Substitutions in an antibody Fv against an HTH HARE-type domain

The target was an HTH HARE-type domain-containing protein from Bilateria, with this sequence: MKDKQKRKKERTWAEAARMVLENFSDAPMTPKQILHVIQTKGLKEMSGTAPLACLVTMLHSQVRGDRVKNSIFFKLPGRMSLFTLKVLHSEIGLPSAAGR

Starting Fv, numbered sequentially along each of VH and VL: VH: EVQLVESGGGLVQPGGSLRLSCAASGFTFSDYDMNWVRQAPGKGLEWVGQIEMKAAGYTTHYAESVKGRFTISRDDSKNSLYLQMNSLKTEDTAVYYCARSDFGGDGMRYWGQGTTVTVSS VL: DIVMTQTPLSLSVTPGQPASISCKSSQSFLSKSLYTLVNWVLQKPGQSPQRLIYEVSKRDSGVPDRFSGSGSGTDFTLKISRVEAEDVGVYYCMQEIRGVTFGQGTKLEIK

Structure prediction before any mutation:
Amino acid sequence: MKDKQKRKKERTWAEAARMVLENFSDAPMTPKQILHVIQTKGLKEMSGTAPLACLVTMLHSQVRGDRVKNSIFFKLPGRMSLFTLKVLHSEIGLPSAAGR
Amino acid sequence: EVQLVESGGGLVQPGGSLRLSCAASGFTFSDYDMNWVRQAPGKGLEWVGQIEMKAAGYTTHYAESVKGRFTISRDDSKNSLYLQMNSLKTEDTAVYYCARSDFGGDGMRYWGQGTTVTVSS
Amino acid sequence: DIVMTQTPLSLSVTPGQPASISCKSSQSFLSKSLYTLVNWVLQKPGQSPQRLIYEVSKRDSGVPDRFSGSGSGTDFTLKISRVEAEDVGVYYCMQEIRGVTFGQGTKLEIK
Repeated sequence: MKDKQKRKKERTWAEAARMVLENFSDAPMTPKQILHVIQTKGLKEMSGTAPLACLVTMLHSQVRGDRVKNSIFFKLPGRMSLFTLKVLHSEIGLPSAAGR
Repeated sequence: EVQLVESGGGLVQPGGSLRLSCAASGFTFSDYDMNWVRQAPGKGLEWVGQIEMKAAGYTTHYAESVKGRFTISRDDSKNSLYLQMNSLKTEDTAVYYCARSDFGGDGMRYWGQGTTVTVSS
Repeated sequence: DIVMTQTPLSLSVTPGQPASISCKSSQSFLSKSLYTLVNWVLQKPGQSPQRLIYEVSKRDSGVPDRFSGSGSGTDFTLKISRVEAEDVGVYYCMQEIRGVTFGQGTKLEIK
């Protein structure tokens, strides 16, 4: 309790992206679209360099390799880098070449 | 200044193979998804495929019409994109463009001047 | 595959007059979505394609403000408020959600 300084805890890129996908959009989004909402809603401080590059790197790291099993993020199959949350994927109803 | 220059086009017989190259400059090549788009004589644009950037793991995607016959690769150390075309058909005759997607994956903004592939007996 | 259907396929316009090109997708890109990934590309005579509009209505840098895009669902429109001689070429709509598909193209000519 005494060692908790929670008022100024920085929000991570993953937390900000989750907030966008969960609360401010009901469809898959590109990293540019996610960043736009983060900025307009003030979900993360933009004091660092290259915020889009940071977001892109984080999102792709969450959907590749060993992190896939524990990640809340889902990248839609296809060429465009569209991201959503795993829990939301089946509810989106996007067209699918795989027979949907 | 972003520049994309395709090369390697030419005349080839049906069933043959050809390798196209795209030399990139003016940007950090490894940070961008790269595409191949083609245009048959007197026809519209047709997307061929894409290779994703380094951060995305270099994943490839293909149009159904070329899947299994064409292979997209890249060499970031040489700022180069490649298209290996095998089992060529007359319907593969086209101008082939390389195109860079915007950082963050929202479309093809920069295009090369194209290289011509003719598949004919 | 998603088919993008343009109308008209050819358009002849007196300089200074408006032009409008329609693009319809075979499937809606929306379920509950606020975003639609439809772009407009111009290929001028003898040139490579160049993007004009992305995300339905956003102009690329250097694109004159006489070009505007709009639409939602399955219906999308590119408008040119005052056609100039430099606007001649073939205009393509395209979608980028399920693979990439282009419309057939609309050839714009000056009368």

All structures and outcomes here came from computed predictions, not from measurements.

The first variant carried VH p.Met53Trp in CDR-H2, and its predicted effect was negative. Methionine had rested against Val56 and His60 on a target helix. With tryptophan, the complex could not be modelled reliably, perhaps because the rigid ring did not fit where a flexible chain had.

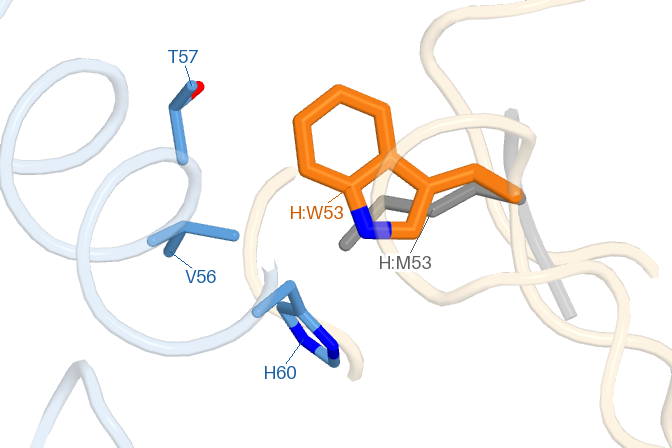
VH p.Met53Trp beside target Val56, Thr57 and His60, with the old side chain in gray, the new one in orange and target residues in blue. In every panel, a dashed line is a polar contact in that particular model; some don't hold up in repeat predictions, and the text doesn't count them.

VL p.Gly99Thr in CDR-L3 was computed to be strongly favorable and gave the new parent sequence, the best design so far. Both residues only grazed target Arg79, but VL Glu96 and Arg98 gained hydrogen bonds to it through their backbones. Threonine, being less flexible than glycine, may have steadied the loop in a suitable shape.

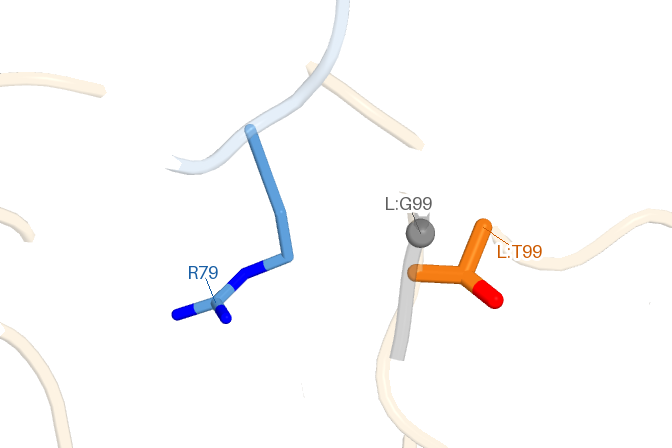
VL p.Gly99Thr near target Arg79.

The predicted effect of VH p.Met108Ile in CDR-H3 was positive, and the substitution was carried forward. Methionine had made no lasting target contact, and isoleucine merely brushed target Arg79, suggesting an indirect benefit. VH Gln50 gained a hydrogen bond to that arginine's backbone, while target Lys32 paired with VH Asp106 instead of Asp102.

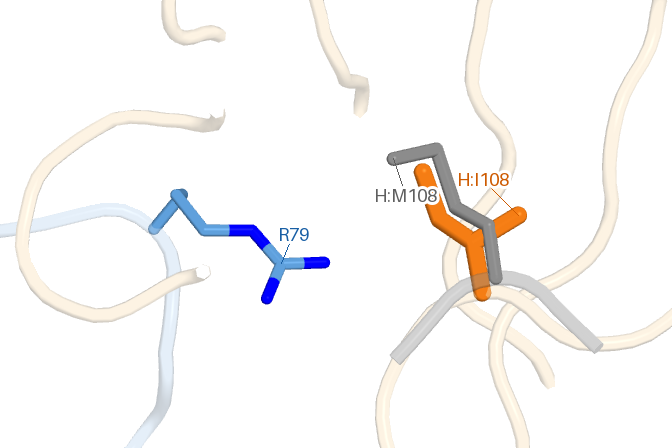
VH p.Met108Ile near target Arg79.

VL p.Ser33Thr in CDR-L1 was computed to be neutral, so serine stayed. A hydrogen bond to the backbone of target Pro28 gave way to packing against target Ala27 and Met29, apparently an even trade. The bond from its own backbone to target Gln33 persisted.

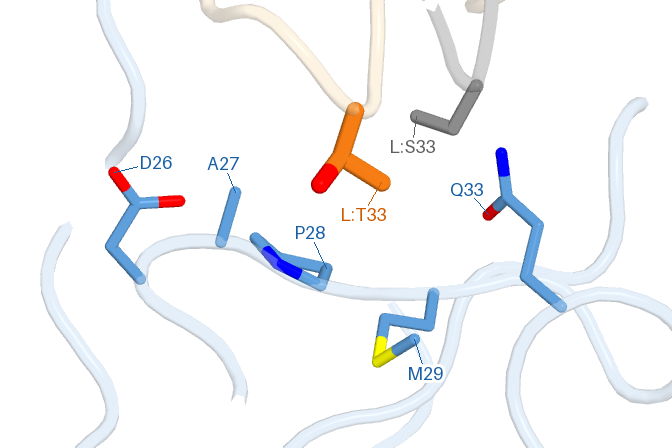
VL p.Ser33Thr with target Ala27, Pro28, Met29 and Gln33.

For VH p.Ala56Arg in CDR-H2, the predicted effect was strongly negative. Arginine kept alanine's contact with target His60 and added hydrogen bonds to target Ser81 and the Arg79 backbone, but it brought a positive charge close to target Lys75. VH Glu52 lost its salt bridge to that lysine, and VH Gln50 and His61 also lost contacts. Repulsion and these losses probably outweighed the new bonds.

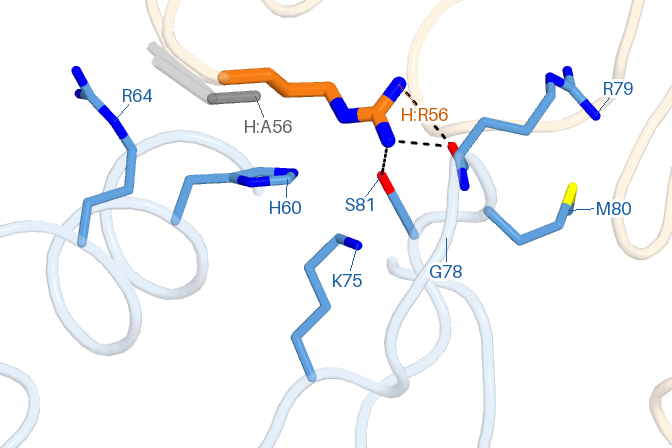
VH p.Ala56Arg among target His60, Lys75, Arg79 and Ser81.

VL p.Arg98Ser in CDR-L3 was computed to be unfavorable. Arginine had formed a backbone-to-backbone hydrogen bond with target Arg79, which serine hardly reached. The side chain may therefore have mattered by positioning the main chain.

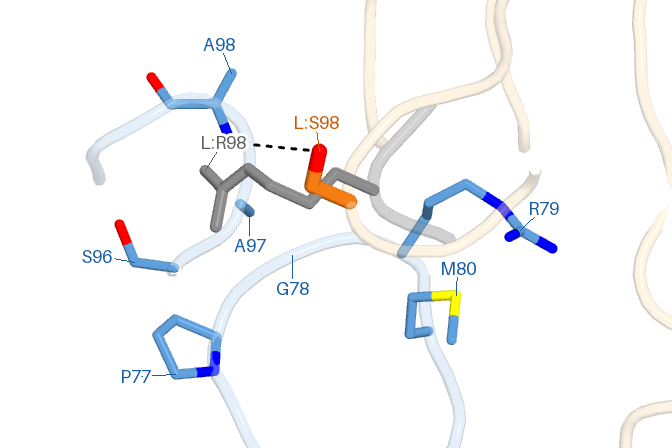
VL p.Arg98Ser beside target Pro77, Gly78, Arg79 and Met80.

At the same position, VL p.Arg98Gly had a negative predicted effect. The backbone bond to target Arg79 again disappeared, as did hydrogen bonds from VH Gln50 and Ser101 to that residue and from VL Ser33 to target Gln33. Like serine, glycine may have supported the loop's shape less well than arginine.

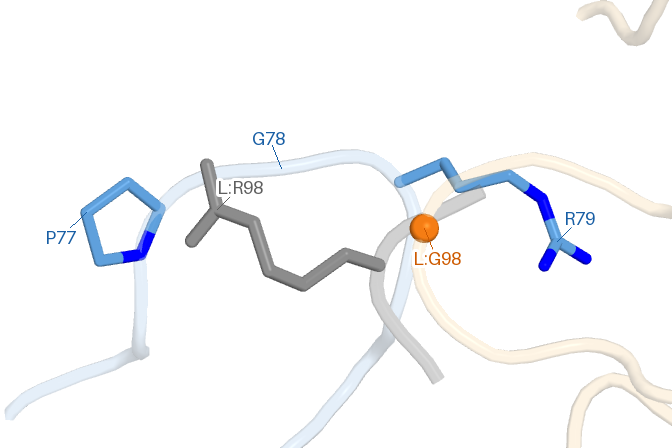
VL p.Arg98Gly beside target Pro77, Gly78 and Arg79.

VH p.Gly105Thr in CDR-H3 made little predicted difference and was not kept. Glycine had skimmed target Thr30 and Met80, whereas threonine leaned on target Lys32. VH Asp106 traded its Lys32 salt bridge for contacts with target Arg79, Met80 and Ser81, and VL Ser33 lost its bond to target Gln33. Gains and losses seemed to cancel.

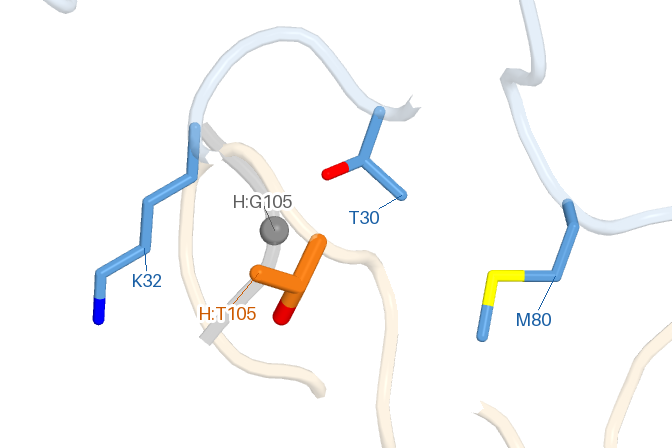
VH p.Gly105Thr with target Thr30, Lys32 and Met80.

A variant combining VH p.Gly57Val in CDR-H2 with VL p.Arg98Tyr and p.Val100Tyr in CDR-L3 was computed to be strongly unfavorable. In the parent sequence, VH Gly57 had lightly touched target Arg64, while VL Arg98 and Val100 had both engaged target Arg79. No dependable binding arrangement emerged for the variant. Added bulk was a plausible cause, but no single substitution could be blamed.

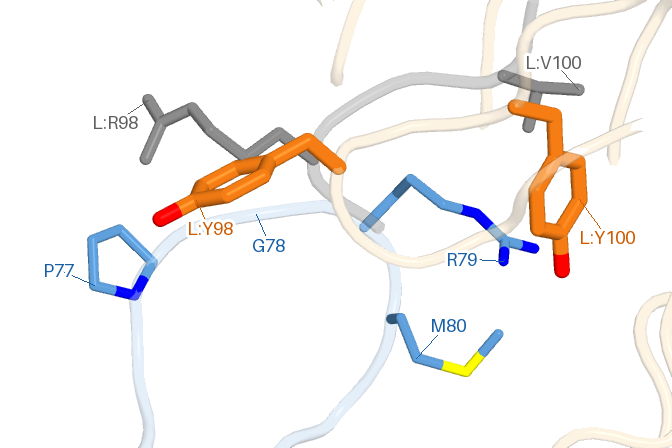
VL p.Arg98Tyr and p.Val100Tyr, overlaid on the parent's pose, near target Pro77, Gly78, Arg79 and Met80.

VH p.Ser101Asp in CDR-H3 had a positive predicted effect and entered the parent sequence. Serine's hydrogen bond to target Arg79 became a salt bridge, and pairing a carboxylate with the positive arginine probably explained the gain. VH Asn35 and the VL Ile97 backbone also gained hydrogen bonds to that residue, although the VL Glu96 backbone lost its own.

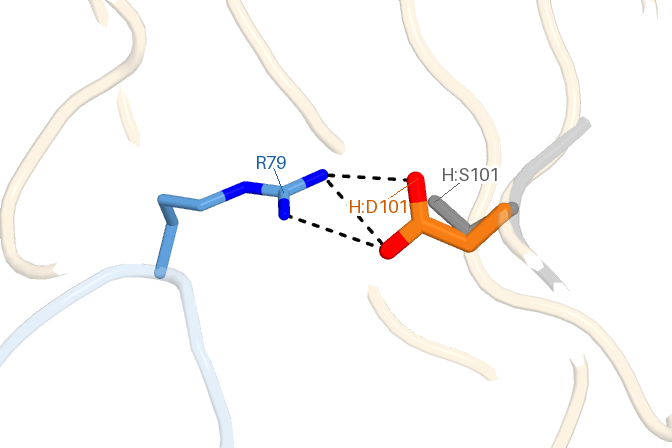
VH p.Ser101Asp beside target Arg79.

Further along CDR-H3, VH p.Asp106Leu was computed to be strongly unfavorable. Aspartate had formed a salt bridge with target Lys32. Leucine still lay against the lysine but could not balance its charge, suggesting that nonpolar contact was a poor replacement here.

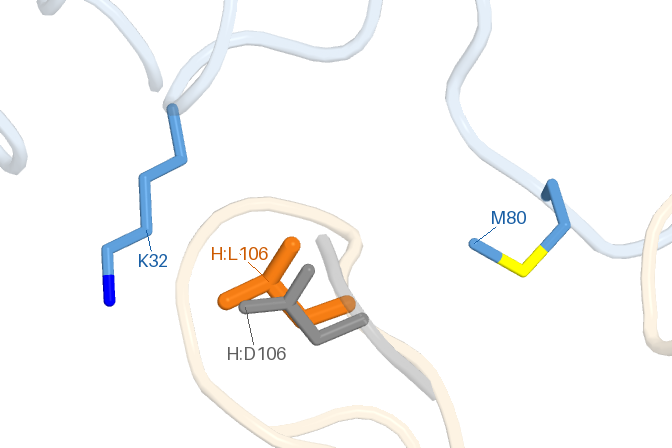
VH p.Asp106Leu with target Lys32 and Met80.

The predicted effect of VL p.Leu30Thr in CDR-L1 was negligible, and leucine remained. Packing against target Ile92 was replaced by a glancing contact with target Ala27, so that packing apparently contributed little.

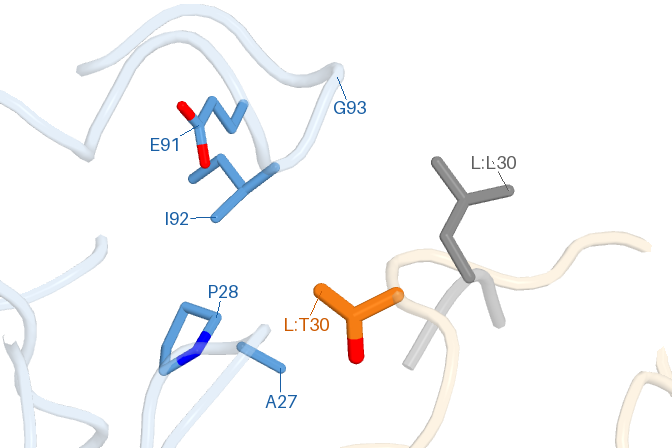
VL p.Leu30Thr near target Ala27, Pro28 and Ile92.

VH p.Gly105Asn in CDR-H3 had a strongly negative predicted effect. Where glycine had scarcely met the target, asparagine pressed against target Met80 and Ser81, and neighboring VH Gly104 lost its backbone-to-backbone hydrogen bond with target Lys32. Threonine had been tolerated in an earlier parent sequence, so the likelier problem was how asparagine shifted the loop, rather than a strict need for glycine.

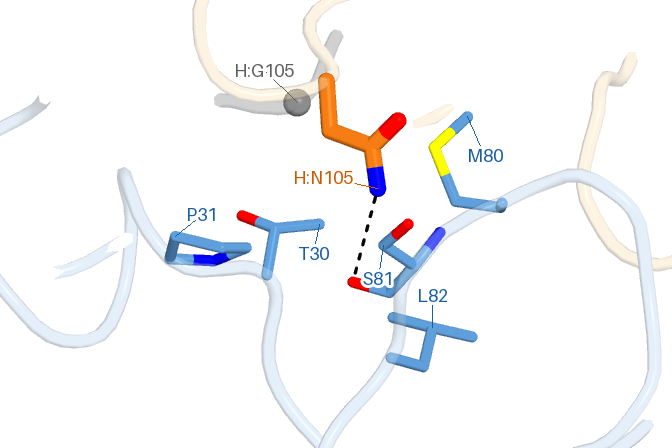
VH p.Gly105Asn among target Thr30, Met80 and Ser81.

VL p.Leu37Phe in CDR-L1 was computed to be neutral and was not carried forward. The ring preserved leucine's packing against target Met80 and Leu82 and also reached target Thr30, while VL Glu96 gained contacts with target Arg79 and Met80. The contacts did not explain why these additions brought no benefit.

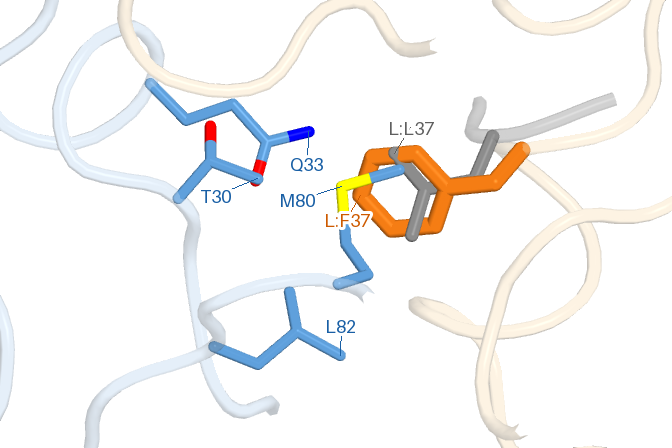
VL p.Leu37Phe with target Thr30, Met80 and Leu82.

Together, VL p.Tyr35Glu and p.Thr36Ser in CDR-L1 and VL p.Val100Ala in CDR-L3 were computed to be favorable, and all three joined the parent sequence. Neither residue at VL position 35 held a stable target contact, serine preserved threonine's hydrogen bond to target Gln33, and alanine gave up most of valine's packing against target Arg79. Elsewhere, VH His61 and VL Ser33 gained hydrogen bonds to the backbones of target Gly78 and Asp26, respectively, and VL Leu34 settled against target Pro28. The benefit may have come from these adjustments, but it could not be assigned to one substitution.

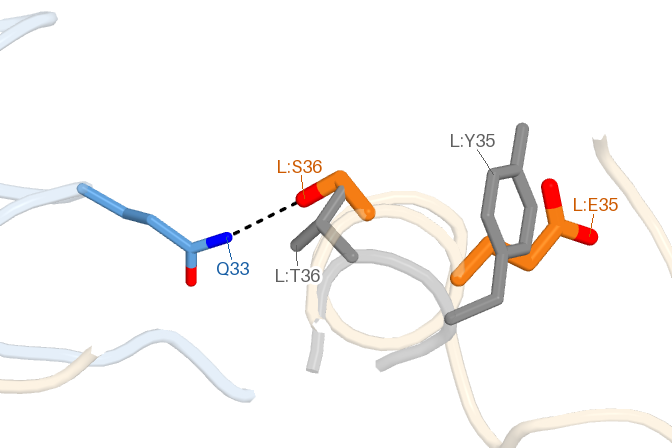
VL p.Thr36Ser and p.Tyr35Glu with target Gln33.

VL p.Ser31Gln in CDR-L1 left the prediction essentially unchanged and was not kept. Both side chains only skirted the target around Asp26, Ala27 and Pro28. VL Ile2, Leu30 and Ser33 gained contacts with target Pro95, Gly93 and Pro28, respectively, to no evident advantage.

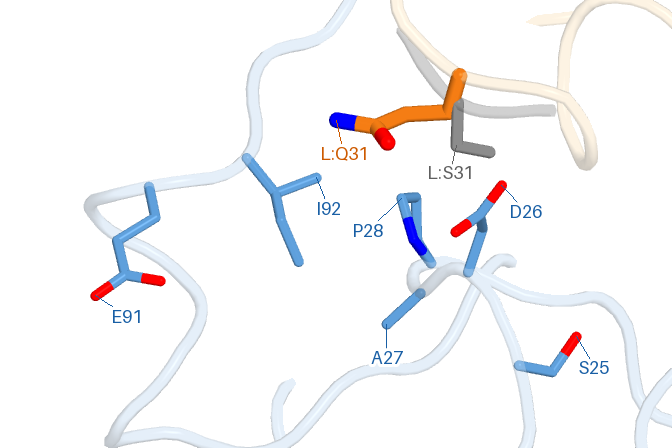
VL p.Ser31Gln near target Asp26, Ala27, Pro28 and Ile92.

The best design overall carried VH p.Ser101Asp and p.Met108Ile with VL p.Tyr35Glu, p.Thr36Ser, p.Gly99Thr and p.Val100Ala. It was computed to be far more favorable than the start, and its interface was modelled with confidence.

Final Fv sequence: VH: EVQLVESGGGLVQPGGSLRLSCAASGFTFSDYDMNWVRQAPGKGLEWVGQIEMKAAGYTTHYAESVKGRFTISRDDSKNSLYLQMNSLKTEDTAVYYCARDDFGGDGIRYWGQGTTVTVSS VL: DIVMTQTPLSLSVTPGQPASISCKSSQSFLSKSLESLVNWVLQKPGQSPQRLIYEVSKRDSGVPDRFSGSGSGTDFTLKISRVEAEDVGVYYCMQEIRTATFGQGTKLEIK

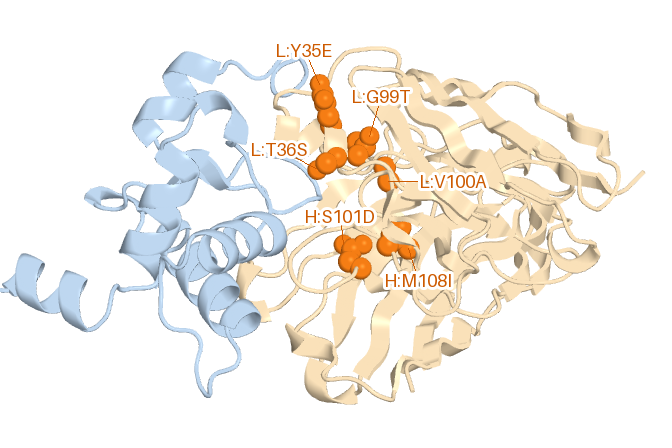
The whole final complex, with the target in pale blue, the Fv in pale orange and side chains that differ from the start as orange spheres.

Overall, the predictions favored a binder that met this target's basic residues with acidic side chains: VH Asp101 and VL Glu96 for target Arg79, VH Asp102 and Asp106 for target Lys32, and VH Glu52 for target Lys75. Target Arg79 was the hub, also held by VH Asn35, Trp47, Gln50 and His61 and by the CDR-L3 backbone. Around it, VL Arg98, VL Thr99 and VH Ile108 were preferred, probably for their influence on loop shape.

Nonpolar side chains supplied packing, with VH Met53 and Ala56 on target His60, VH Phe103 on target Leu52, Ala53 and Val56, and VL Leu34 and Leu37 around target Pro28, Thr30, Met80 and Leu82. Small hydroxyl-bearing residues suited VL positions 33 and 36, near target Gln33. The predictions disfavored a positive charge beside target Lys75, leucine in place of the acid at VH 106, tryptophan at VH 53, asparagine at VH 105, and serine or glycine at VL 98. They tended to reward matched charges and backbone hydrogen bonds at the center of the site more than extra contact alone.